Reshaping a minibinder for a PIN domain protein

The target is an archaeal PIN domain-containing protein.

Target sequence: MKVNKVILDTNALLIPGKKGGRDIFSDLEHFLGSYDALIPSFVADEVRKLSETGRGQTKTAAKLALNQIIPKARLVEVDKGQRTVDSAILAFAQKSGAYVYTNDRGLRDRAKKRNILTIYISQKKYPKKSRHPKA

Starting binder: QLEIVLEDGRFVLSGPSEEALDQLLESARRNGNYEALEQLANNREYALERRDDLSPEERERRERSYERIERAYERWRREHLSPEERERRERRRQ

Co-folded model of the target and the binder:
């Protein structure tokens, strides 16, 4: 049985442990229903490095990700080779047909050029179509 | 430009290209999972009426994209849901 696949980048994994953090798995299940959350091994490596050498909220979020977030997803061994992390994520997304969950504008822009579907949480707030009585 | 955005508690489609929309619809067909299309269709009015930062061309492209999403979802409902299940989902959409 085929299900939707979502690749989580490093910044997505840190969302739950940062101030105002969201439950990214609940968000994704609400949107996709049944799905596979995929974590490339080189992304997990980057999170581990942040948990050891990071600072402040980032270090705390990385430790949470290692202990509670990454175990809920599927770790996939992926050889990044000489690619950048972003290029490797995009290559993996194209081969797997996966969405990319990321708040990184640069990665989103590159994904758009390759017609890779992205999911992110907008911080922009648009006015609702409601009016206060003035008179 | 093709993005799925969680905004004000709603999933909306932003800036789709025809190729990316084809991939979204193909993914839904291949996986047999139409929840994403239902969520997007339910938020069409919000996505279009609250996007006053869109050019007329961008708005027209989004309208066409949502029409395609809604047609795909409506066809899926007819082919896979009983009349009672279709009615229940329709009430939820308001």
């Amino acid at each position: 049985m085929k299900v939707n696949k979502v690749i989580l980048d490093t910044n997505a994994l840190l969302i739950p442990g940062k101030k105002g953090g969201r439950d990214i798995f609940s968000d994704l299940e609400h949107f996709l229903g049944s799905y596979d959350a995929l974590i490339p091994s080189f992304v997990a490596d980057e999170v581990r490095k942040l948990s050891e050498t990071g600072r402040g909220q980032t270090k705390t979020a990385a430790k949470l990700a290692l202990n509670q977030i990454i175990p809920k997803a599927r770790l996939v061994e992926v050889d990044k080779g000489q690619r950048t992390v972003d290029s490797a994520i995009l290559a993996f997304a194209q081969k797997s047909g996966a969405y990319v969950y990321t708040n990184d504008r640069g990665l989103r822009d590159r994904a758009k050029k390759r017609n890779i579907l992205t999911i992110y949480i907008s911080q922009k707030k648009y006015p609702k179509k409601s009016r206060h009585p003035k008179a | 430009q093709l993005e799925i955005v969680l905004e004000d508690g709603r999933f909306v489609l932003s800036g789709p290209s025809e190729e990316a929309l084809d991939q979204l619809l193909e993914s839904a067909r291949r996986n047999g999972n139409y929840e994403a299309l239902e969520q997007l269709a339910n938020n069409r009015e919000y996505a279009l009426e609250r996007r006053d930062d869109l050019s007329p061309e961008e708005r027209e492209r989004r309208e066409r994209s949502y029409e395609r999403i809604e047609r795909a979802y409506e066809r899926w409902r007819r082919e896979h849901l009983s009349p009672e299940e279709r009615e229940r989902r329709e009430r939820r959409r308001q």

Every structure and binding outcome here is predicted by computation, not measured.

Problem: L6S+N31E+R50A changes the starting binder's first strand and first two helices. That design has no reliable docked position, so the old contacts are unknown. Does predicted binding improve?

Solution: No, a regression. The variant also fails to settle on the target, leaving no contacts to explain why.

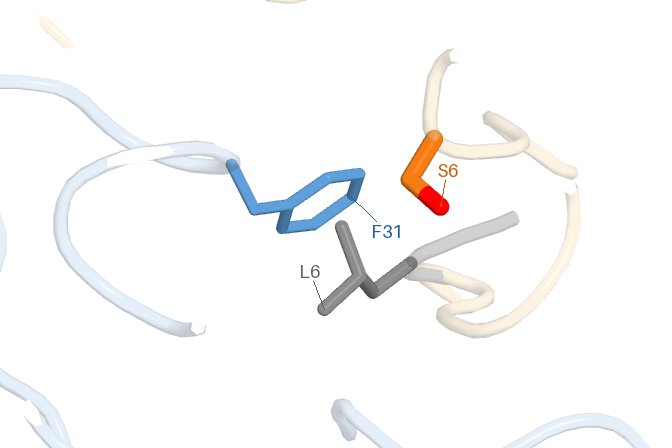
L6S near target Phe31, with the old binder overlaid on the new pose: old side chain gray, new orange, target residues blue. Throughout, dashed lines are the polar contacts of just the one model drawn; the discussion ignores those that don't recur across predictions.

Problem: N33F+E35Y puts aromatic rings at two polar binder positions, in a loop and the second helix, neither with known partners. If built, would it beat the start?

Solution: Probably not; it is predicted to fall short. Its placement remains uncertain.

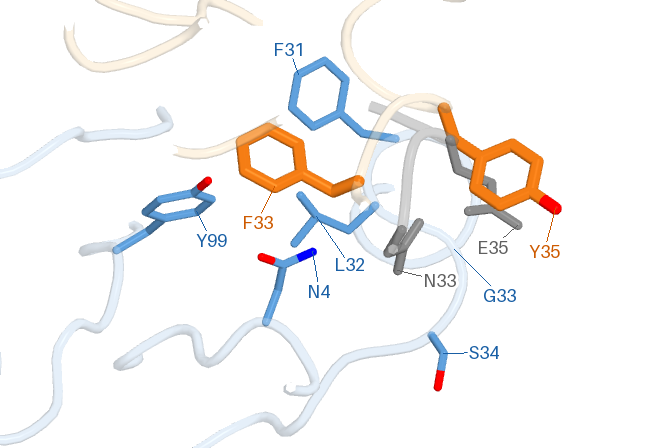
N33F+E35Y with target Asn4, Phe31 to Ser34 and Tyr99.

Problem: I4V+R30H trims a first-strand side chain and replaces a first-helix arginine, both without known contacts. What is the predicted effect on binding?

Solution: None. No clear interface emerges, and the start remains the current lead.

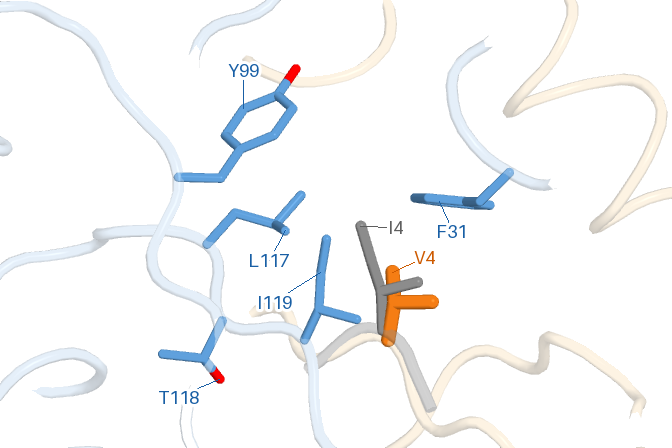
I4V among target Phe31, Tyr99 and Ile119.

Problem: E3N+D8F removes two negative charges from binder loops whose partners are unknown. Is that an improvement in modelled binding?

Solution: No, a regression. Without a dependable complex, the cause stays open.

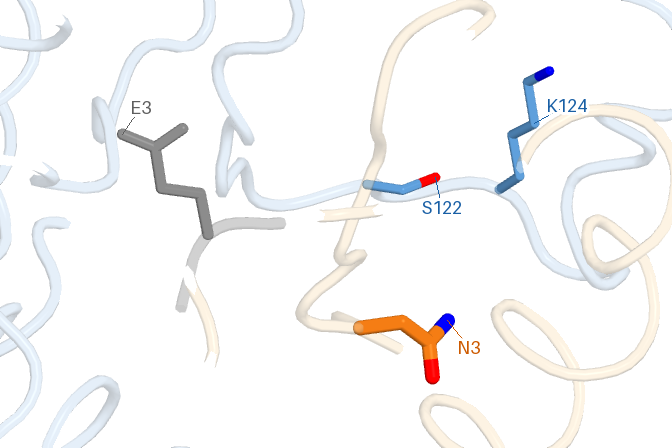
E3N near target Ser122 and Lys124, with the old binder overlaid on the new pose.

Problem: V5R+E7D adds a positive charge and shortens an acid on the binder's first strand, which has no established contacts. Would it outdo the current lead?

Solution: Probably not; weaker binding is expected, again with no trustworthy interface to inspect.

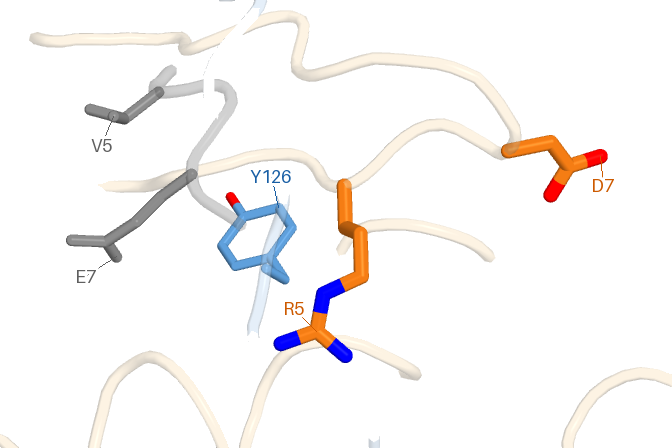
V5R+E7D near target Tyr126, with the old binder overlaid on the new pose.

Problem: L24S+E49D shrinks a side chain in each of the first two helices, where contacts are likewise unknown. What verdict describes the predicted consequence?

Solution: Decline. The docking is still too uncertain to suggest a reason.

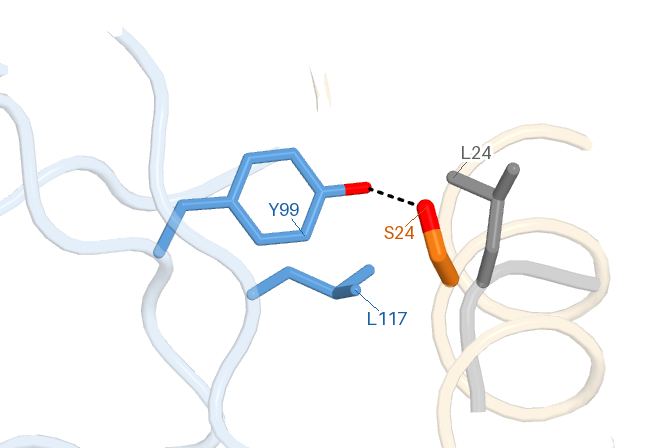
L24S beside target Tyr99 and Leu117.

Problem: S27R+R30E adds an arginine to the first helix and reverses a charge one turn along. Neither old residue has a known partner. Does predicted binding improve?

Solution: Yes, a large improvement, and this becomes the current lead. The binder now docks convincingly. Its Arg27 hydrogen-bonds to the backbone of target Gly97 and lies against target Tyr99, while its Glu30 only grazes the target's Met1 and Lys2. Arginine's long stem and hydrogen-bonding tip may anchor the helix, though neither swap is tested alone.

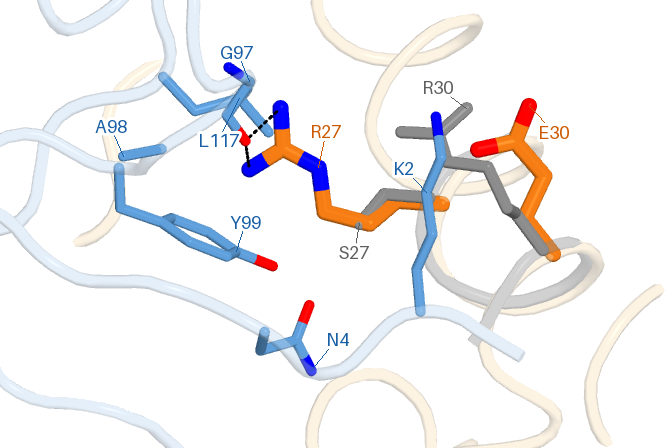
S27R+R30E with target Lys2, Gly97 and Tyr99.

Problem: L2W+E35D enlarges binder Leu2, a loop residue brushing target Lys112, and shortens second-helix Glu35, which rests on target Leu32. If built, would it beat the current lead?

Solution: Probably not; it is predicted to fall far short, losing its defined position. Tryptophan may be too bulky, or aspartate may suit the helix poorly.

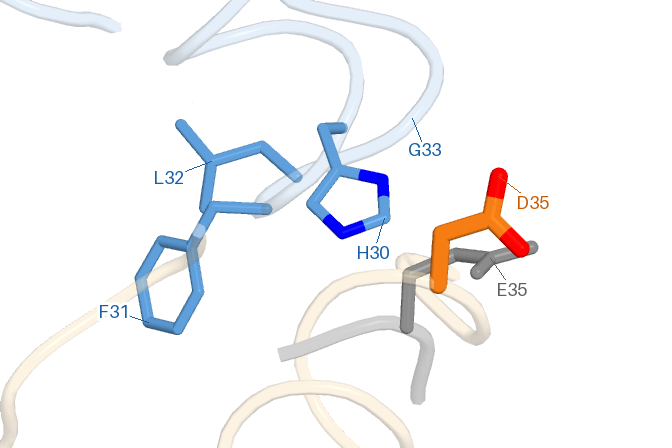
E35D near target His30 to Gly33, with the variant overlaid on the earlier pose.

Problem: F11L+N33R replaces the binder's second-strand Phe11, nestled against target Asp27, His30 and Phe31, and loop Asn33, hydrogen-bonded to target Leu32's backbone. What is the predicted effect?

Solution: Decline, and a steep one. Docking becomes unreliable. Leucine may not fill the space the ring occupied, though the arginine could also be responsible.

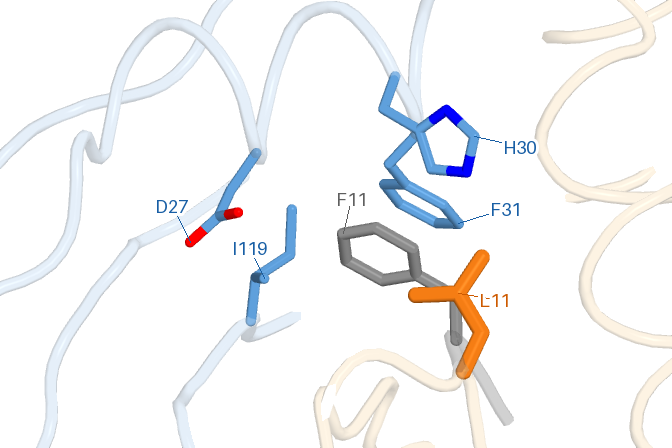
F11L with target Asp27, His30, Phe31 and Ile119.

Problem: E3D+Q23Y+R50E alters three binder sites. Loop Glu3 forms salt bridges with target Arg108 and Lys112, first-helix Gln23 hydrogen-bonds to target Asn115's backbone, and second-helix Arg50 leans on target Tyr126. Does modelled binding improve?

Solution: No, a large regression, with no dependable complex. Aspartate keeps the charge but may lack the reach for both salt bridges; the other swaps could hurt as much.

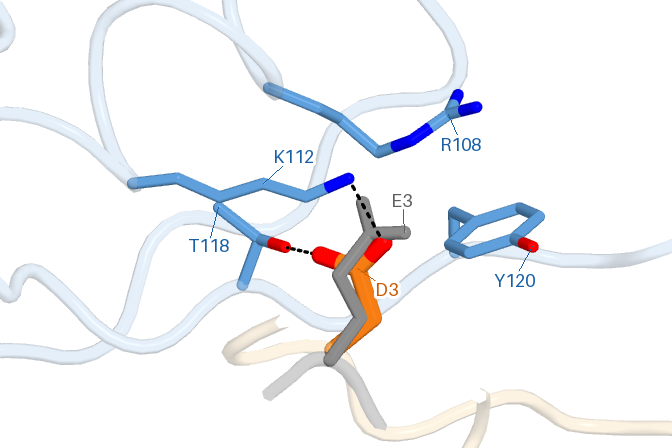
E3D with target Arg108, Lys112 and Tyr120.

Problem: E7M+A36F+Y46I changes binder Glu7, a strand residue against target Ser122 and Tyr126, plus two second-helix residues. Ala36 sits on target Phe31, their backbones hydrogen-bonded, and Tyr46 skims target Tyr126. Would this beat the current lead?

Solution: Probably not; far weaker binding is expected, and the placement turns uncertain. One plausible cause is that phenylalanine cannot fit where the backbones approach so closely.

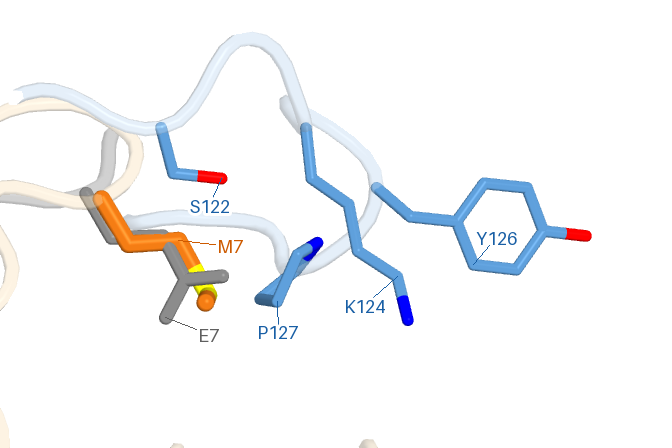
E7M near target Ser122, Lys124 and Tyr126.

Problem: F11W+N31S+N33Q changes binder Phe11, beside target Asp27, His30 and Phe31, and binder Asn33, bonded to target Leu32's backbone. It also shortens first-helix Asn31, which contacts target Lys2 and Val3 and hydrogen-bonds to target Asn4. What verdict sums up the prediction?

Solution: Improvement, and all three swaps carry forward. Binder Trp11 meets target Asp27, Phe31 and Ile119. The new Gln33 hydrogen-bonds to target Ser34's backbone, while Ser31 only brushes the target. Given the earlier leucine variant, a broad ring may suit this largely hydrophobic patch, though its contribution is not isolated.

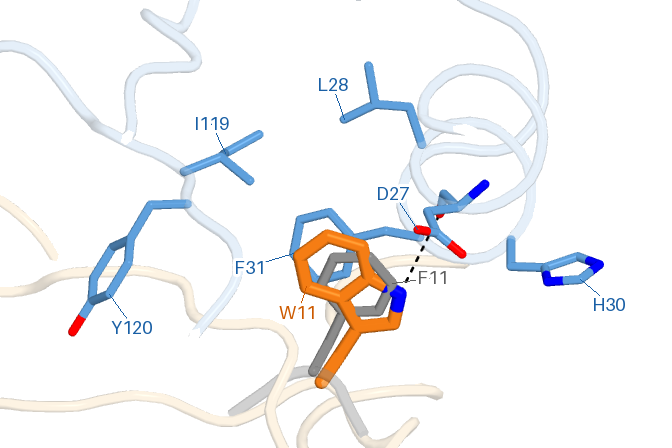
F11W among target Asp27, Phe31 and Ile119.

Problem: I4K+V5N+R50K alters the binder's first strand, where Ile4 touches target Phe31, Tyr99 and Ile119 and pairs its backbone with target Thr118 and Tyr120. Binder Val5 rests on target Tyr120 and Ser122, and binder Arg50 hydrogen-bonds to target Pro127's backbone. Does predicted binding improve?

Solution: No, a severe regression, and the docking loses definition. Burying lysine's charge among hydrophobic side chains is probably costly and may disrupt the strand pairing.

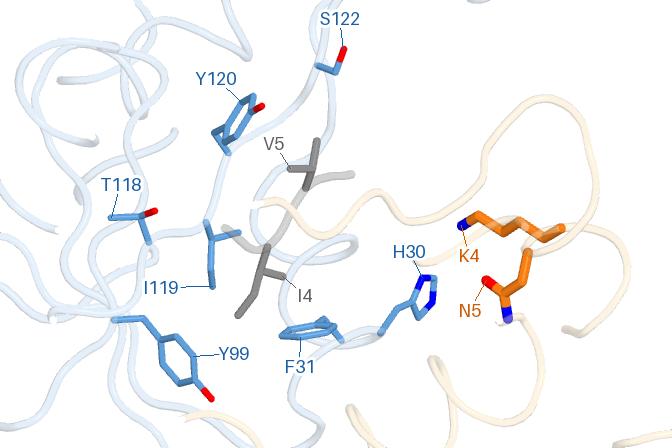
I4K+V5N near target Phe31, Tyr99, Ile119 and Tyr120, with the variant overlaid on the earlier pose.

Problem: A20L+D53H enlarges the binder's first-helix Ala20, which scarcely reaches target Leu117, and replaces loop Asp53, which has no lasting contact. If built, would it beat the current lead?

Solution: Most likely, yes; predicted binding improves, and both swaps stay. Binder Leu20 fits against target Asn115, Ile116 and Leu117, while His53 finds no steady partner. Filling a gap beside the helix seems the likelier explanation.

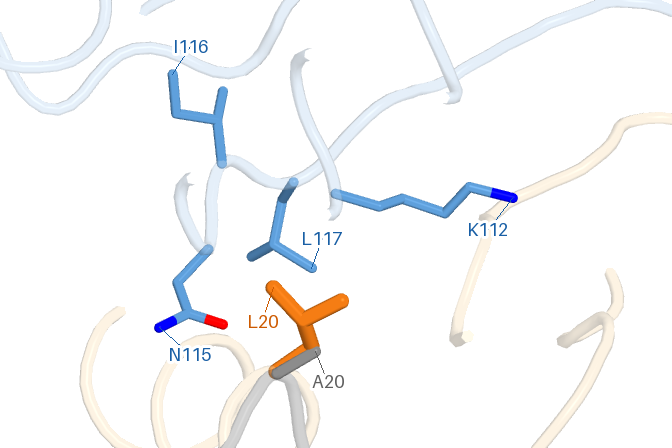
A20L with target Asn115, Ile116 and Leu117.

Problem: L24H+E35P+L40Q replaces three helical binder residues: Leu24 on target Tyr99, Glu35 on target Leu32 and Gly33, and Leu40 on target Phe31. What happens to modelled binding?

Solution: Decline, by a wide margin. No reliable interface survives. Polar replacements probably cover the target's rings less well than leucines, and proline may distort the helix.

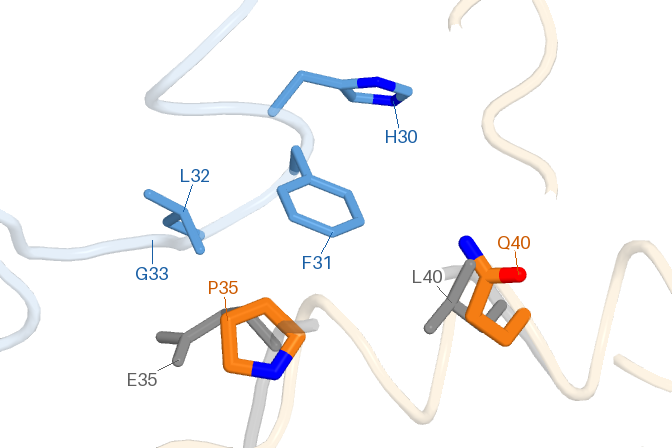
E35P+L40Q near target His30 to Gly33.

Problem: L2M+E19I+E35S changes binder Leu2, lightly touching target Lys112 and Leu117, first-helix Glu19, grazing target Asn115, and binder Glu35, against target Leu32 and Gly33. Does predicted binding improve?

Solution: Yes, an improvement, making this the current lead. Binder Ile19 settles against target Asn115, and binder Ser31 gains a hydrogen bond to target Asn4. The new Met2 and Ser35 make only glancing contacts. A snugger first helix may explain the gain, but the swaps cannot be separated.

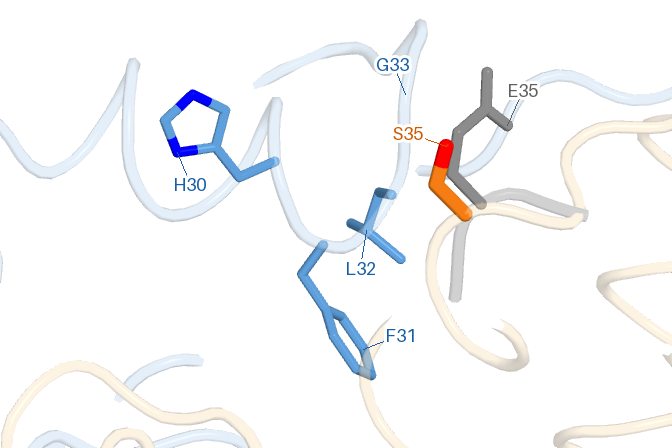
E35S near target His30 to Gly33.

Problem: V5L+S31Y enlarges binder Val5, lying on target Tyr120 and Ser122, and binder Ser31, hydrogen-bonded to target Asn4. Would it outdo the current lead?

Solution: Probably not; it is predicted to fall far short. Binder Leu5 keeps only target Tyr120, while Tyr31 spreads over target Lys2, Val3 and Asn4. Binder Glu30 trades its backbone hydrogen bond with target Lys2 for a salt bridge, and binder Leu24 loses target Tyr99. Despite some new contacts, the added bulk may nudge the first helix out of place.

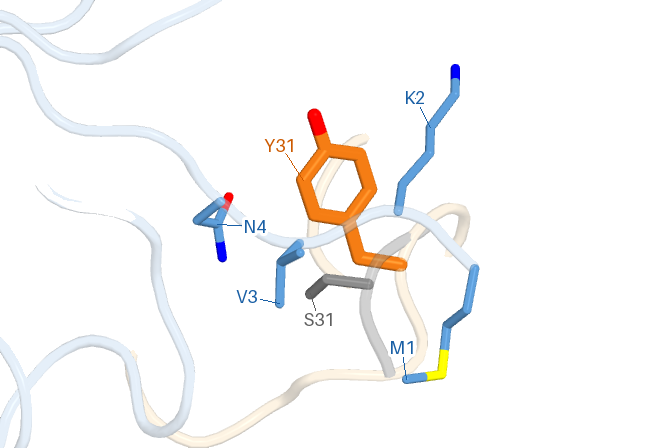
S31Y beside target Met1 to Asn4.

Problem: Q39N+A41S+D52K shortens the binder's second-helix Gln39, which touches target Phe31. Nearby Ala41 and loop Asp52 have no lasting target contacts. What is the predicted effect?

Solution: None, so the current lead stays. Binder Asn39 and Trp11 gain hydrogen bonds to the backbones of target His30 and Asp27, respectively, perhaps offsetting the lost packing. The new Ser41 and Lys52 find no steady partners.

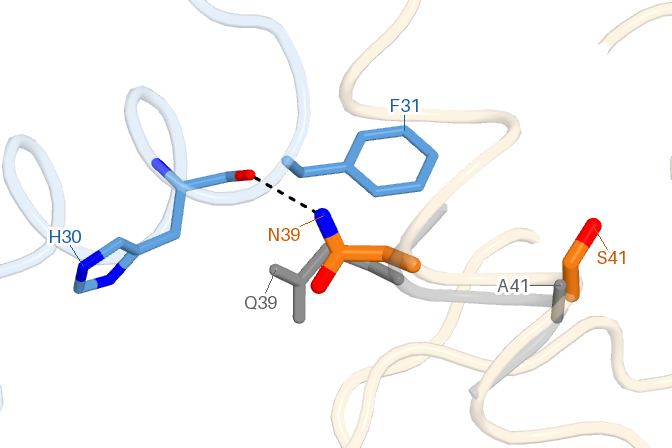
Q39N+A41S near target His30 and Phe31.

Problem: I19M+L20F changes first-helix neighbours that both touch target Asn115, with Leu20 also reaching target Leu117. Does modelled binding improve?

Solution: No, a regression. Binder Met19 keeps target Asn115, but Phe20 holds only target Leu117. A rigid ring may fit less well here than leucine, despite contacts gained elsewhere.

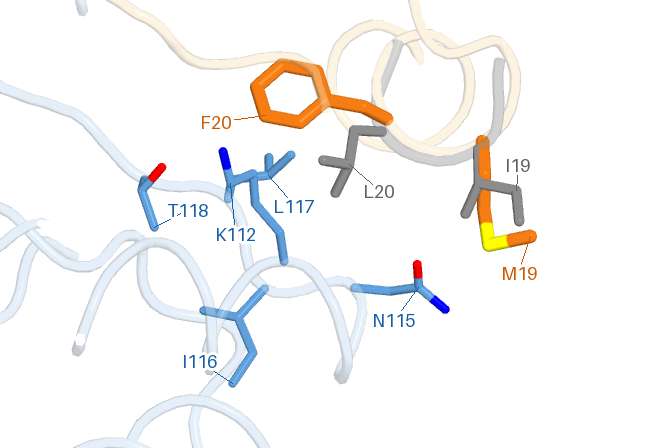
I19M+L20F with target Asn115, Ile116 and Leu117.

The best design carries L2M+F11W+E19I+A20L+S27R+R30E+N31S+N33Q+E35S+D53H. It has a confidently modelled interface and is predicted to bind far better than the start.

Final binder: QMEIVLEDGRWVLSGPSEILLDQLLERARESGQYSALEQLANNREYALERRDHLSPEERERRERSYERIERAYERWRREHLSPEERERRERRRQ

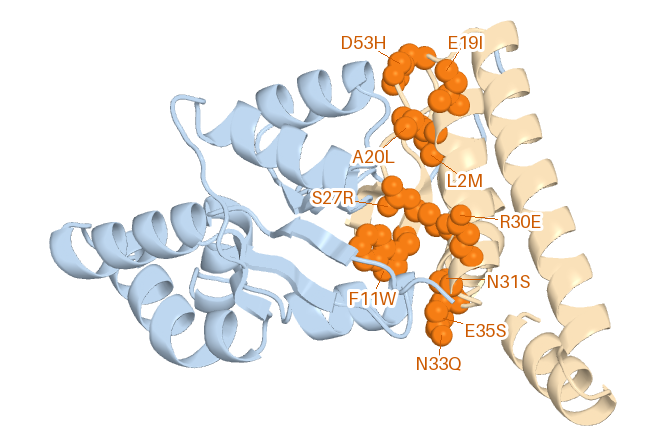
The final complex, with the target pale blue, the binder pale orange and side chains that differ from the start as orange spheres.

The predictions favor a binder strand that pairs with the target's, using the backbones of binder Ile4 and Leu6 against target Thr118, Tyr120 and Ser122. They also favor hydrophobic cover for target Phe31, supplied by binder Ile4, Leu40, a broad Trp11 and a small Ala36. Along the binder's first helix, aliphatic Ile19, Leu20 and Leu24 meet target Asn115, Leu117 and Tyr99, while a long Arg27 reaches the backbone of target Gly97.

Around that core, the preferred contacts are polar: binder Glu3 bridges target Arg108 and Lys112, a compact Ser31 bonds to target Asn4, and binder Gln23, Glu30, Gln33 and Arg50 hydrogen-bond to the target's backbone. Because the swaps come in groups, single-position lessons remain inferences. Still, the predictions argue against charged or polar residues in the hydrophobic core, shorter side chains at binder positions 3 and 11, proline at 35, and aromatic bulk at 20, 31 or 36.